Side-chain choices for a minibinder against a clostridial acyltransferase domain protein

The chemical problem at this site was how to cover a greasy helical surface that has positive charges mixed into it. The target, a phospholipid/glycerol acyltransferase domain-containing protein from Clostridia, presents leucines, valines and aromatic rings beside lysines and arginines. A binder has to bury the hydrocarbon while leaving those charged tips either water or a polar partner.

Target sequence: MYKYLFYLLAVIPKTIRKKVSKRLARYFIQKYAVIDANGLENIPKVENVIFIANHLSNADGLIMQYVLEKAKAVTFLAGVKLQDELITSMVLELIPHIQIHPNKPDRKALREAIEVVKNSNSLFIFPEGTRSRAGELLKGRSGVVLIARNTNSLIVPIGIWGTEKLLPINAKGKMSREWFSRADVYINIGKPFSLASLSEEGEVIDLMMLRIAQLLPEKYKGYYK

The starting binder, a 63-residue design with three helices: MSEEEQFKRLIEILKIVKSEFRKEGREDWSIKEIKEYLEKLLKKAPEEDQPFIRFMLKVLAGD

Modelled complex:
Amino acid sequence: MYKYLFYLLAVIPKTIRKKVSKRLARYFIQKYAVIDANGLENIPKVENVIFIANHLSNADGLIMQYVLEKAKAVTFLAGVKLQDELITSMVLELIPHIQIHPNKPDRKALREAIEVVKNSNSLFIFPEGTRSRAGELLKGRSGVVLIARNTNSLIVPIGIWGTEKLLPINAKGKMSREWFSRADVYINIGKPFSLASLSEEGEVIDLMMLRIAQLLPEKYKGYYK
Amino acid sequence: MSEEEQFKRLIEILKIVKSEFRKEGREDWSIKEIKEYLEKLLKKAPEEDQPFIRFMLKVLAGD
């Protein structure tokens, strides 16, 4: 399936390929995803923010860009491993992103993320740093804390689920022959918060992750039950 | 018809469009020009091809 989508796009002139790809992605999202999004009114209307969400599927970025596009221009913080697969490469062409190396703190990527939030776009981060294969929230990574401190930006927590049924994580062959399956997708957008509003007790990253967990059904809360 | 078969059919239709623009010495065509050609092609197309042309017109319109 995905190879014929790639061949279709290869026939399209380069000058319009991105537009056609975005229109195809929108069509397939509308065909396969029954989206129930709540809390869009919680998104601050003027300032750039830092969105944080749990991560269950390669579809999460596309779904969130689709849902947020009328509210905010968004840049995603995306891991290097996502570029090694055909479908992941096609998804990255559709979303504005900053590439980050997963092995070490990536000071260049973090500085770039801070600059984006200050000057151009809202930022979208999956603090888990990976998709959860068990479907349960993982321990968050602290890189988002650094970005939030250096920008003084409001943070908007998001719970997302159902994307693991829309485009499930498979073993090493997930980019090969799998395609979207019709699924209900749920999105809860929480109230914005600042780092200063968090309790002084506990690790800052864990307090931030609890704001995501509060937006998820019990079975998805995992580490942060 | 499966989505794989739909994509294969769409690829063939778009190759015809690309060939027509290349005959005019053109390598770059706009969304508007593709839509106009597909609308002309739709009027002449066999009934079995019409759903694929309409699908492509819908995608190009952004609806």

I judged each sequence change from a computer prediction of the interface, so all structures and outcomes here were computed rather than measured. Each mutant was made from the running best and compared with it, beginning with the starting design.

1. The way I see it, E3K was a loss for predicted binding. In the binder's first helix, E3 had formed a salt bridge with target K31, hydrogen-bonded to target Y32 and W179, and rested against target M1. With lysine there, the binder could not be placed reliably. Losing those polar links may have mattered in this background, but there were no trustworthy new contacts to check that against.

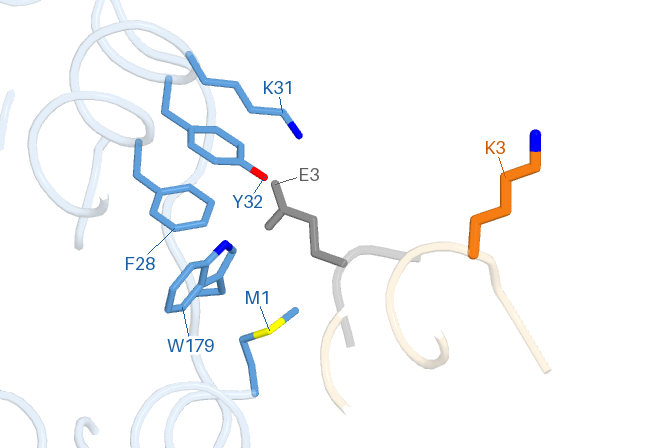
E3K overlaid on the earlier pose, with the old side chain gray, the new one orange, and target M1, F28, K31, Y32 and W179 blue. Throughout, dashed lines are the polar contacts of just the one model drawn; the description keeps to bonds found in a majority of the models.

2. I assessed L60E, and the binder was predicted to underperform the running best. L60, in the third helix, had hydrogen-bonded to target R23 through its backbone, whereas the mutant gave no dependable binding geometry. A backbone bond needs no acidic side chain, and I suspect the position was better served by hydrocarbon despite the nearby arginine.

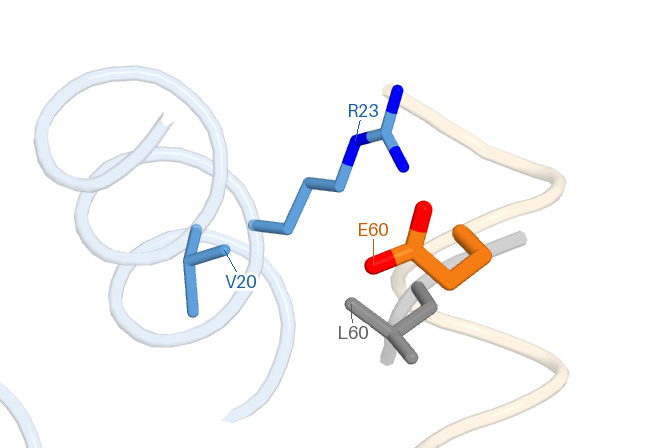
L60E superimposed on the earlier pose, beside target V20 and R23.

3. Against the running best, the F7Y and I31V mutant lost on predicted affinity. F7 in the first helix had nestled among target M1, L5, L8 and F28, while I31 in the second lay against target I16 and K19. No convincing complex emerged afterward. Burying a hydroxyl or removing a carbon could each have been costly, and the pair did not separate them.

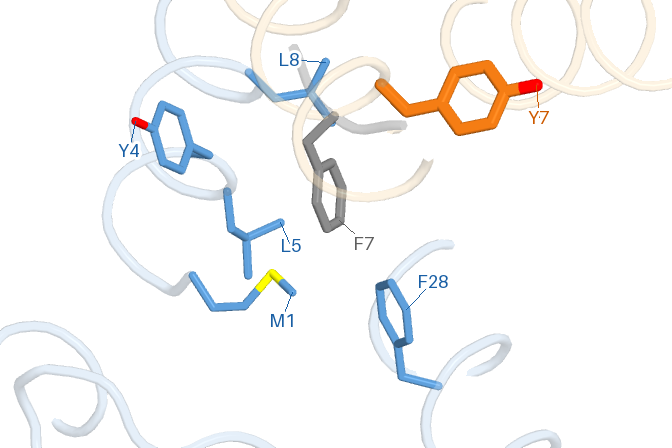
F7Y laid onto the earlier pose, among target M1, Y4, L5, L8 and F28.

4. To my eye, E27D was a non-event for modelled binding. E27, in the loop after the binder's first helix, had no consistent target contact, and the shorter aspartate only grazed target P13. Keeping the charge at such a peripheral position plausibly changed little. The substitution was not carried forward.

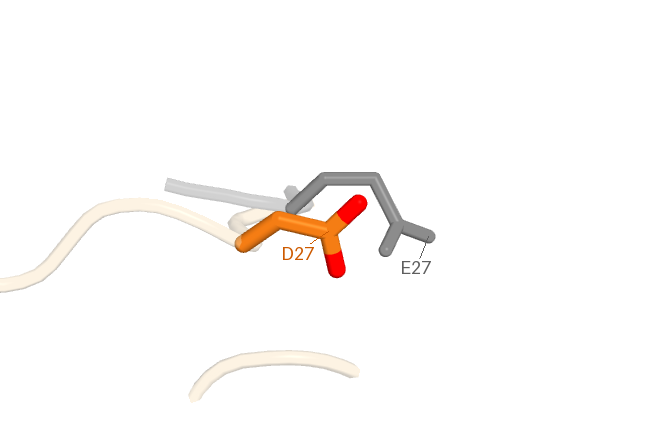
E27D, with no target residue near enough to be drawn.

5. With D28H and M56Y, the binder fell short of the running best in the prediction. Loop residue D28 had sat against target T15 and hydrogen-bonded to it, while M56 in the third helix only brushed target V20. The mutant's placement was too uncertain to read. Losing aspartate, a good hydrogen-bond acceptor, is one possible cause, but the tyrosine could also have contributed.

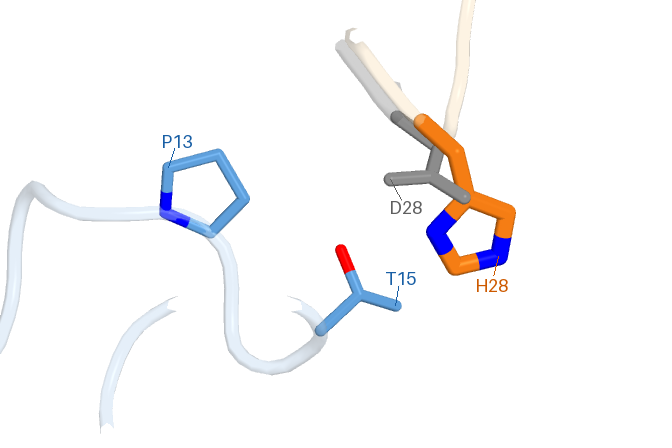
D28H overlaid on the earlier pose, near target P13 and T15.

6. The Q50K and M56W mutant beat the running best on computed affinity. Both positions lie in the third helix, and position 50 had no stable target contact before or after. Where methionine had skimmed target V20, W56 pressed against target L8. Binder F7, I31 and V59 also picked up target Y4, R23 and Y27, respectively, although binder E3 lost its hydrogen bond to target Y32. The large indole may have filled hydrophobic space that methionine left open, but its effect was not isolated. Both substitutions were carried forward.

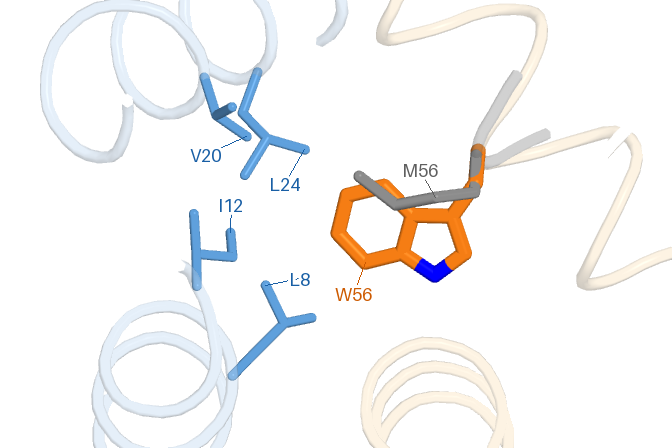
M56W with target L8, I12, V20 and L24.

7. As I read it, F7L with I31K was a loss for predicted binding. Binder F7 had spanned target M1, Y4, L5, L8 and W179, of which leucine kept just Y4 and L5. Binder I31 had covered target I16, K19, V20 and R23, whereas lysine kept I16 and brought its positive charge close to K19. The binder shifted, gaining loop hydrogen bonds to target K14 and T15 while its L14 left target L8 and its F55 left target L24 and Y27. Reduced coverage and charge repulsion were both plausible causes.

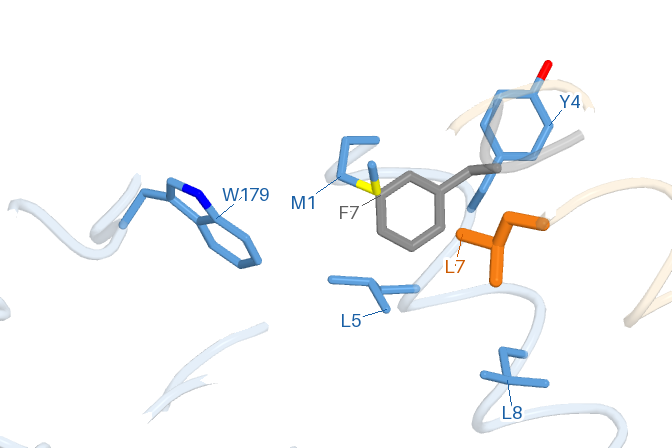
F7L with target M1, Y4, L5, L8 and W179.

8. I assessed G62L, and the modelled binder outperformed the running best. The glycine, in the binder's C-terminal tail, had scarcely reached target R23. Leucine lay against target R23, R26 and Y27, and its backbone hydrogen-bonded to that same R23. Arginine has a hydrocarbon stem beneath its charged tip, so a nonpolar side chain can suit a basic patch, which is my reading here. G62L joined the running best.

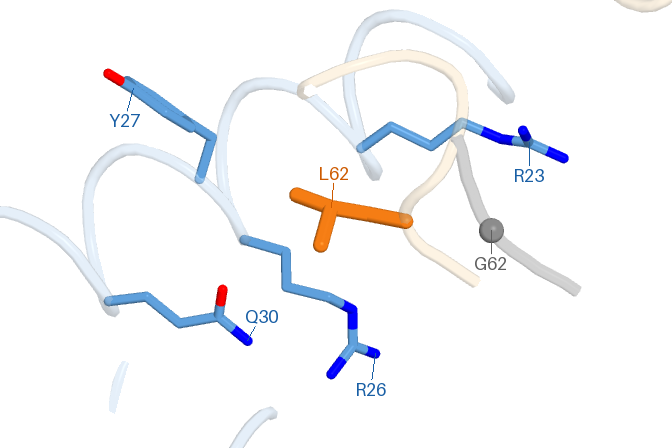
G62L beside target R23, R26, Y27 and Q30.

9. Against the running best, the I11V and D28L mutant lost on expected affinity. In the first helix, valine kept the contact I11 had with target L8 and added target Y7. In the loop, leucine gave up the aspartate's hydrogen bond to target T15 and hardly met that residue at all. Binder F7 also parted from target W179, and binder K8 from target Y4. I suspect the missing hydrogen bond, though either substitution could have been responsible.

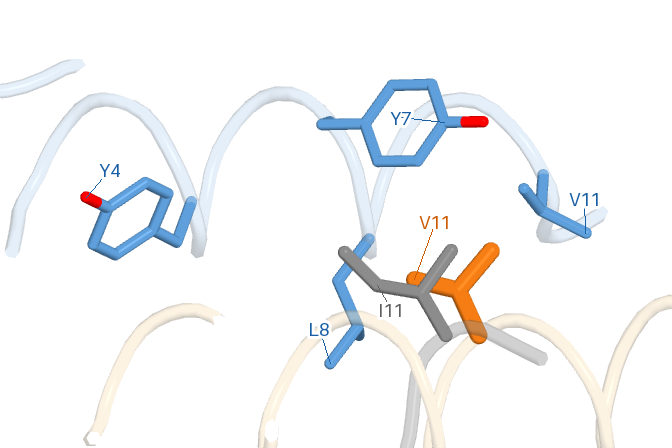
I11V with target Y4, Y7, L8 and V11.

10. I count W29I as a loss for computed binding. The binder's loop tryptophan had rested on target P13, while isoleucine made only glancing contact with target P13 and I16. A new hydrogen bond from binder K18 to the backbone of target V11 apparently did not compensate. Proline rings sit well against aromatic faces, which a small branched side chain cannot offer.

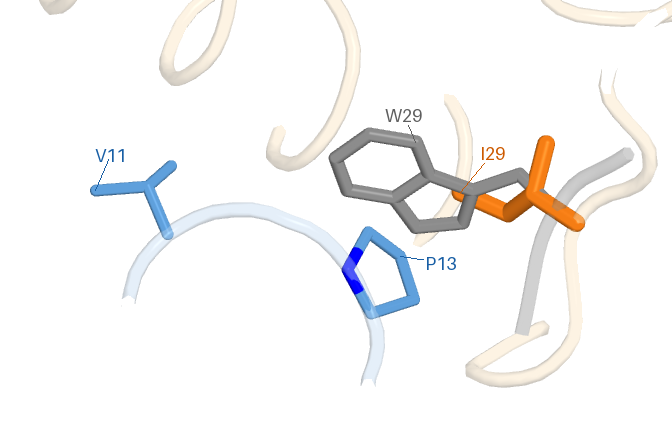
W29I near target V11 and P13.

11. With I11F and D63Y, the binder was predicted to underperform the running best by a wide margin. I11 had leaned on target L8, and the terminal D63 had lightly touched target R23 and R26. The mutant had no credible docked arrangement. A rigid ring at position 11 might have crowded the opposing helix, but that is a guess, and the terminal change could have mattered too.

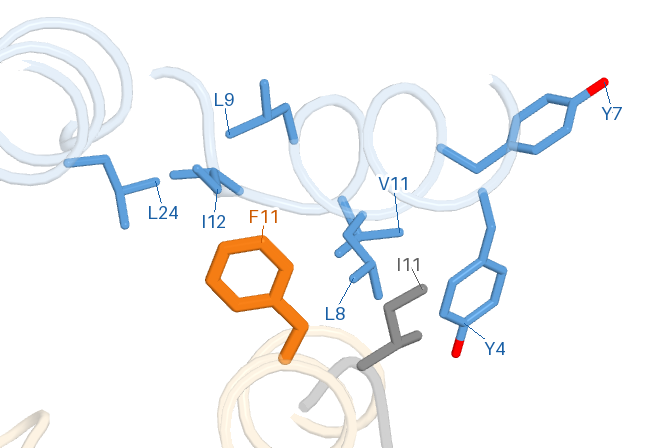
I11F among target Y4, Y7, L8, L9, V11, I12 and L24.

12. The L60A and D63K mutant trailed the running best on predicted affinity. Alanine preserved the backbone hydrogen bond to target R23 but lost the leucine's contact with target V20. K63 made a backbone hydrogen bond to target R26, which aspartate had only grazed. The cost may have come from the missing hydrocarbon, from a positive charge near the target's arginines, or from both.

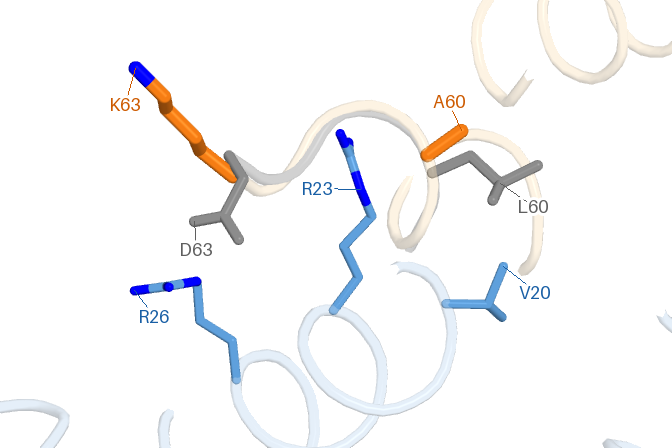
L60A and D63K with target V20, R23 and R26.

13. The way I see it, F7M with D28W set modelled binding back. Methionine kept target Y4 and L8 and added target L5, but let go of target M1 and W179. Tryptophan lay over target P13 and T15 without the aspartate's hydrogen bond. The added loop packing seemingly could not make up for what the pair removed.

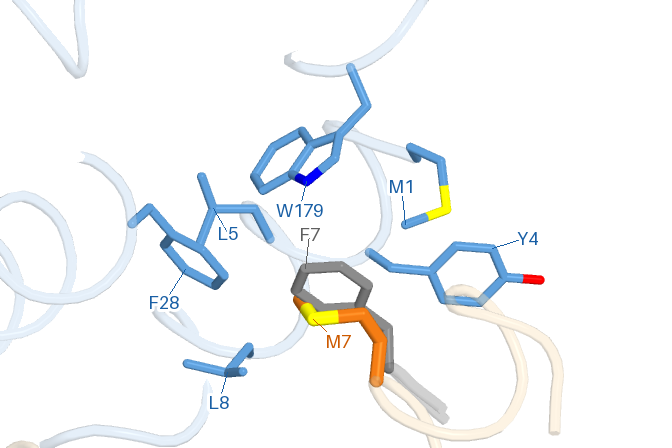
F7M with target M1, Y4, L5, L8, F28 and W179.

14. I assessed E3K with I34L, and the binder was predicted to outperform the running best. By then E3 touched only target M1, and lysine reached both target M1 and W179. Position 34, in the second helix, just brushed target I16 with either side chain. Binder W29 gained target I12 and I16, and binder I31 also gained target I16, while binder F7 lost target L8. Unlike in the first mutant, the glutamate had no salt bridge or hydrogen bonds to give up, which may explain the different result. L34 might also have adjusted the nearby loop, so neither substitution gets sole credit. Both were kept.

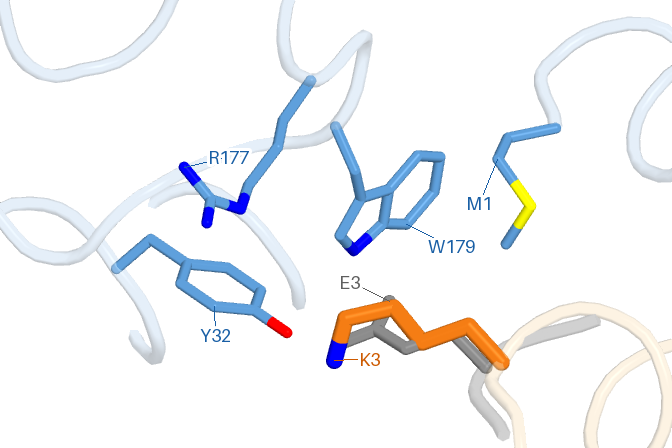
E3K with target M1, Y32, R177 and W179.

15. Against the running best, the K3M and V59W mutant lost heavily on computed affinity. Methionine kept target M1 but traded target W179 for Y27 and K31. In the third helix, V59 had fitted against target R23, L24 and Y27, whereas tryptophan met target R26 and Y27. Binder F7 and L10 gained target L8, and binder W56 gained target Y27, but binder F7, I31 and F55 lost target W179, R23 and L24, respectively. The indole may have been too bulky for the valine's niche, although K3M was not tested separately.

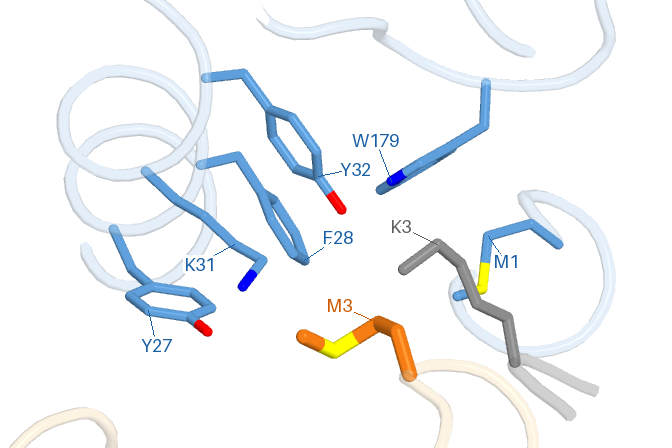
K3M with target M1, Y27, F28, K31, Y32 and W179.

16. As I read it, K18L was a loss for predicted binding. K18 in the first helix had rested on target V11, and leucine kept that contact while adding target P13. Binder F7 and L60 regained target L8 and V20, respectively. However, binder D28 lost its hydrogen bond to target T15, binder L14 left target L8, and binder W29 left target I12. I infer that the extra local packing unsettled more useful interactions nearby.

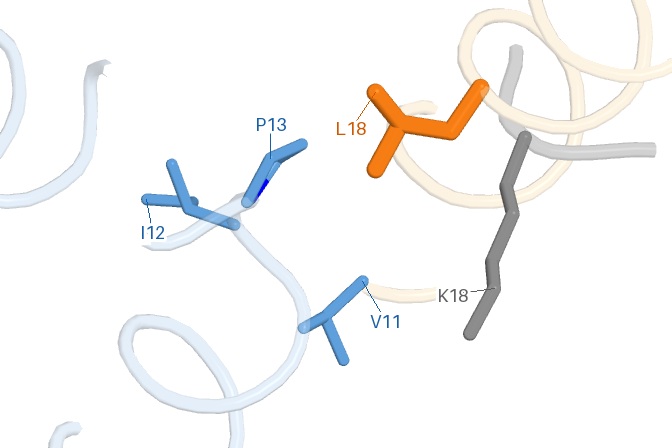
K18L beside target V11, I12 and P13.

The best design overall was mutant 14, which carried E3K, I34L, Q50K, M56W and G62L. It was predicted to bind far better than the start, with a confidently modelled interface.

Its sequence: MSKEEQFKRLIEILKIVKSEFRKEGREDWSIKELKEYLEKLLKKAPEEDKPFIRFWLKVLALD

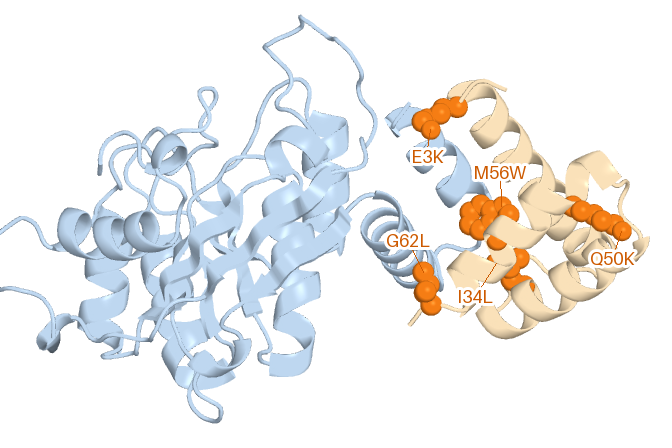
The whole final complex, with the target pale blue, the binder pale orange, and side chains that differ from the start shown as orange spheres.

For this target, the predictions favored broad hydrophobic coverage supported by a few hydrogen bonds. On the binder's first helix, that meant phenylalanine at 7 against target M1, Y4, L5, F28 and W179, with aliphatic I11 and L14 over target L8. In the loop, they favored aspartate at 28 to bond with target T15 and tryptophan at 29 to cover target P13, followed by isoleucine at 31 against target I16 and V20.

On the third helix, the preferred combination was aromatics at 55 and 56 and a compact valine at 59, all around target L24, with leucine at 60. Leucine at 62, lying along target R23, R26 and Y27, was the one predicted gain traceable to a single substitution. The tail and the end of that helix met the target's arginines with backbone hydrogen bonds.

The predictions argued against glutamate at binder position 60, isoleucine at 29 and leucine at 18. With less certainty, because the substitutions came in pairs, they also disfavored large rings at 11 or 59, lysine at 31 or 63 near the target's basic residues, and replacing binder F7 or D28. Lysine at position 3 appeared in both a losing and a winning mutant, so it is best judged in the context of the surrounding design.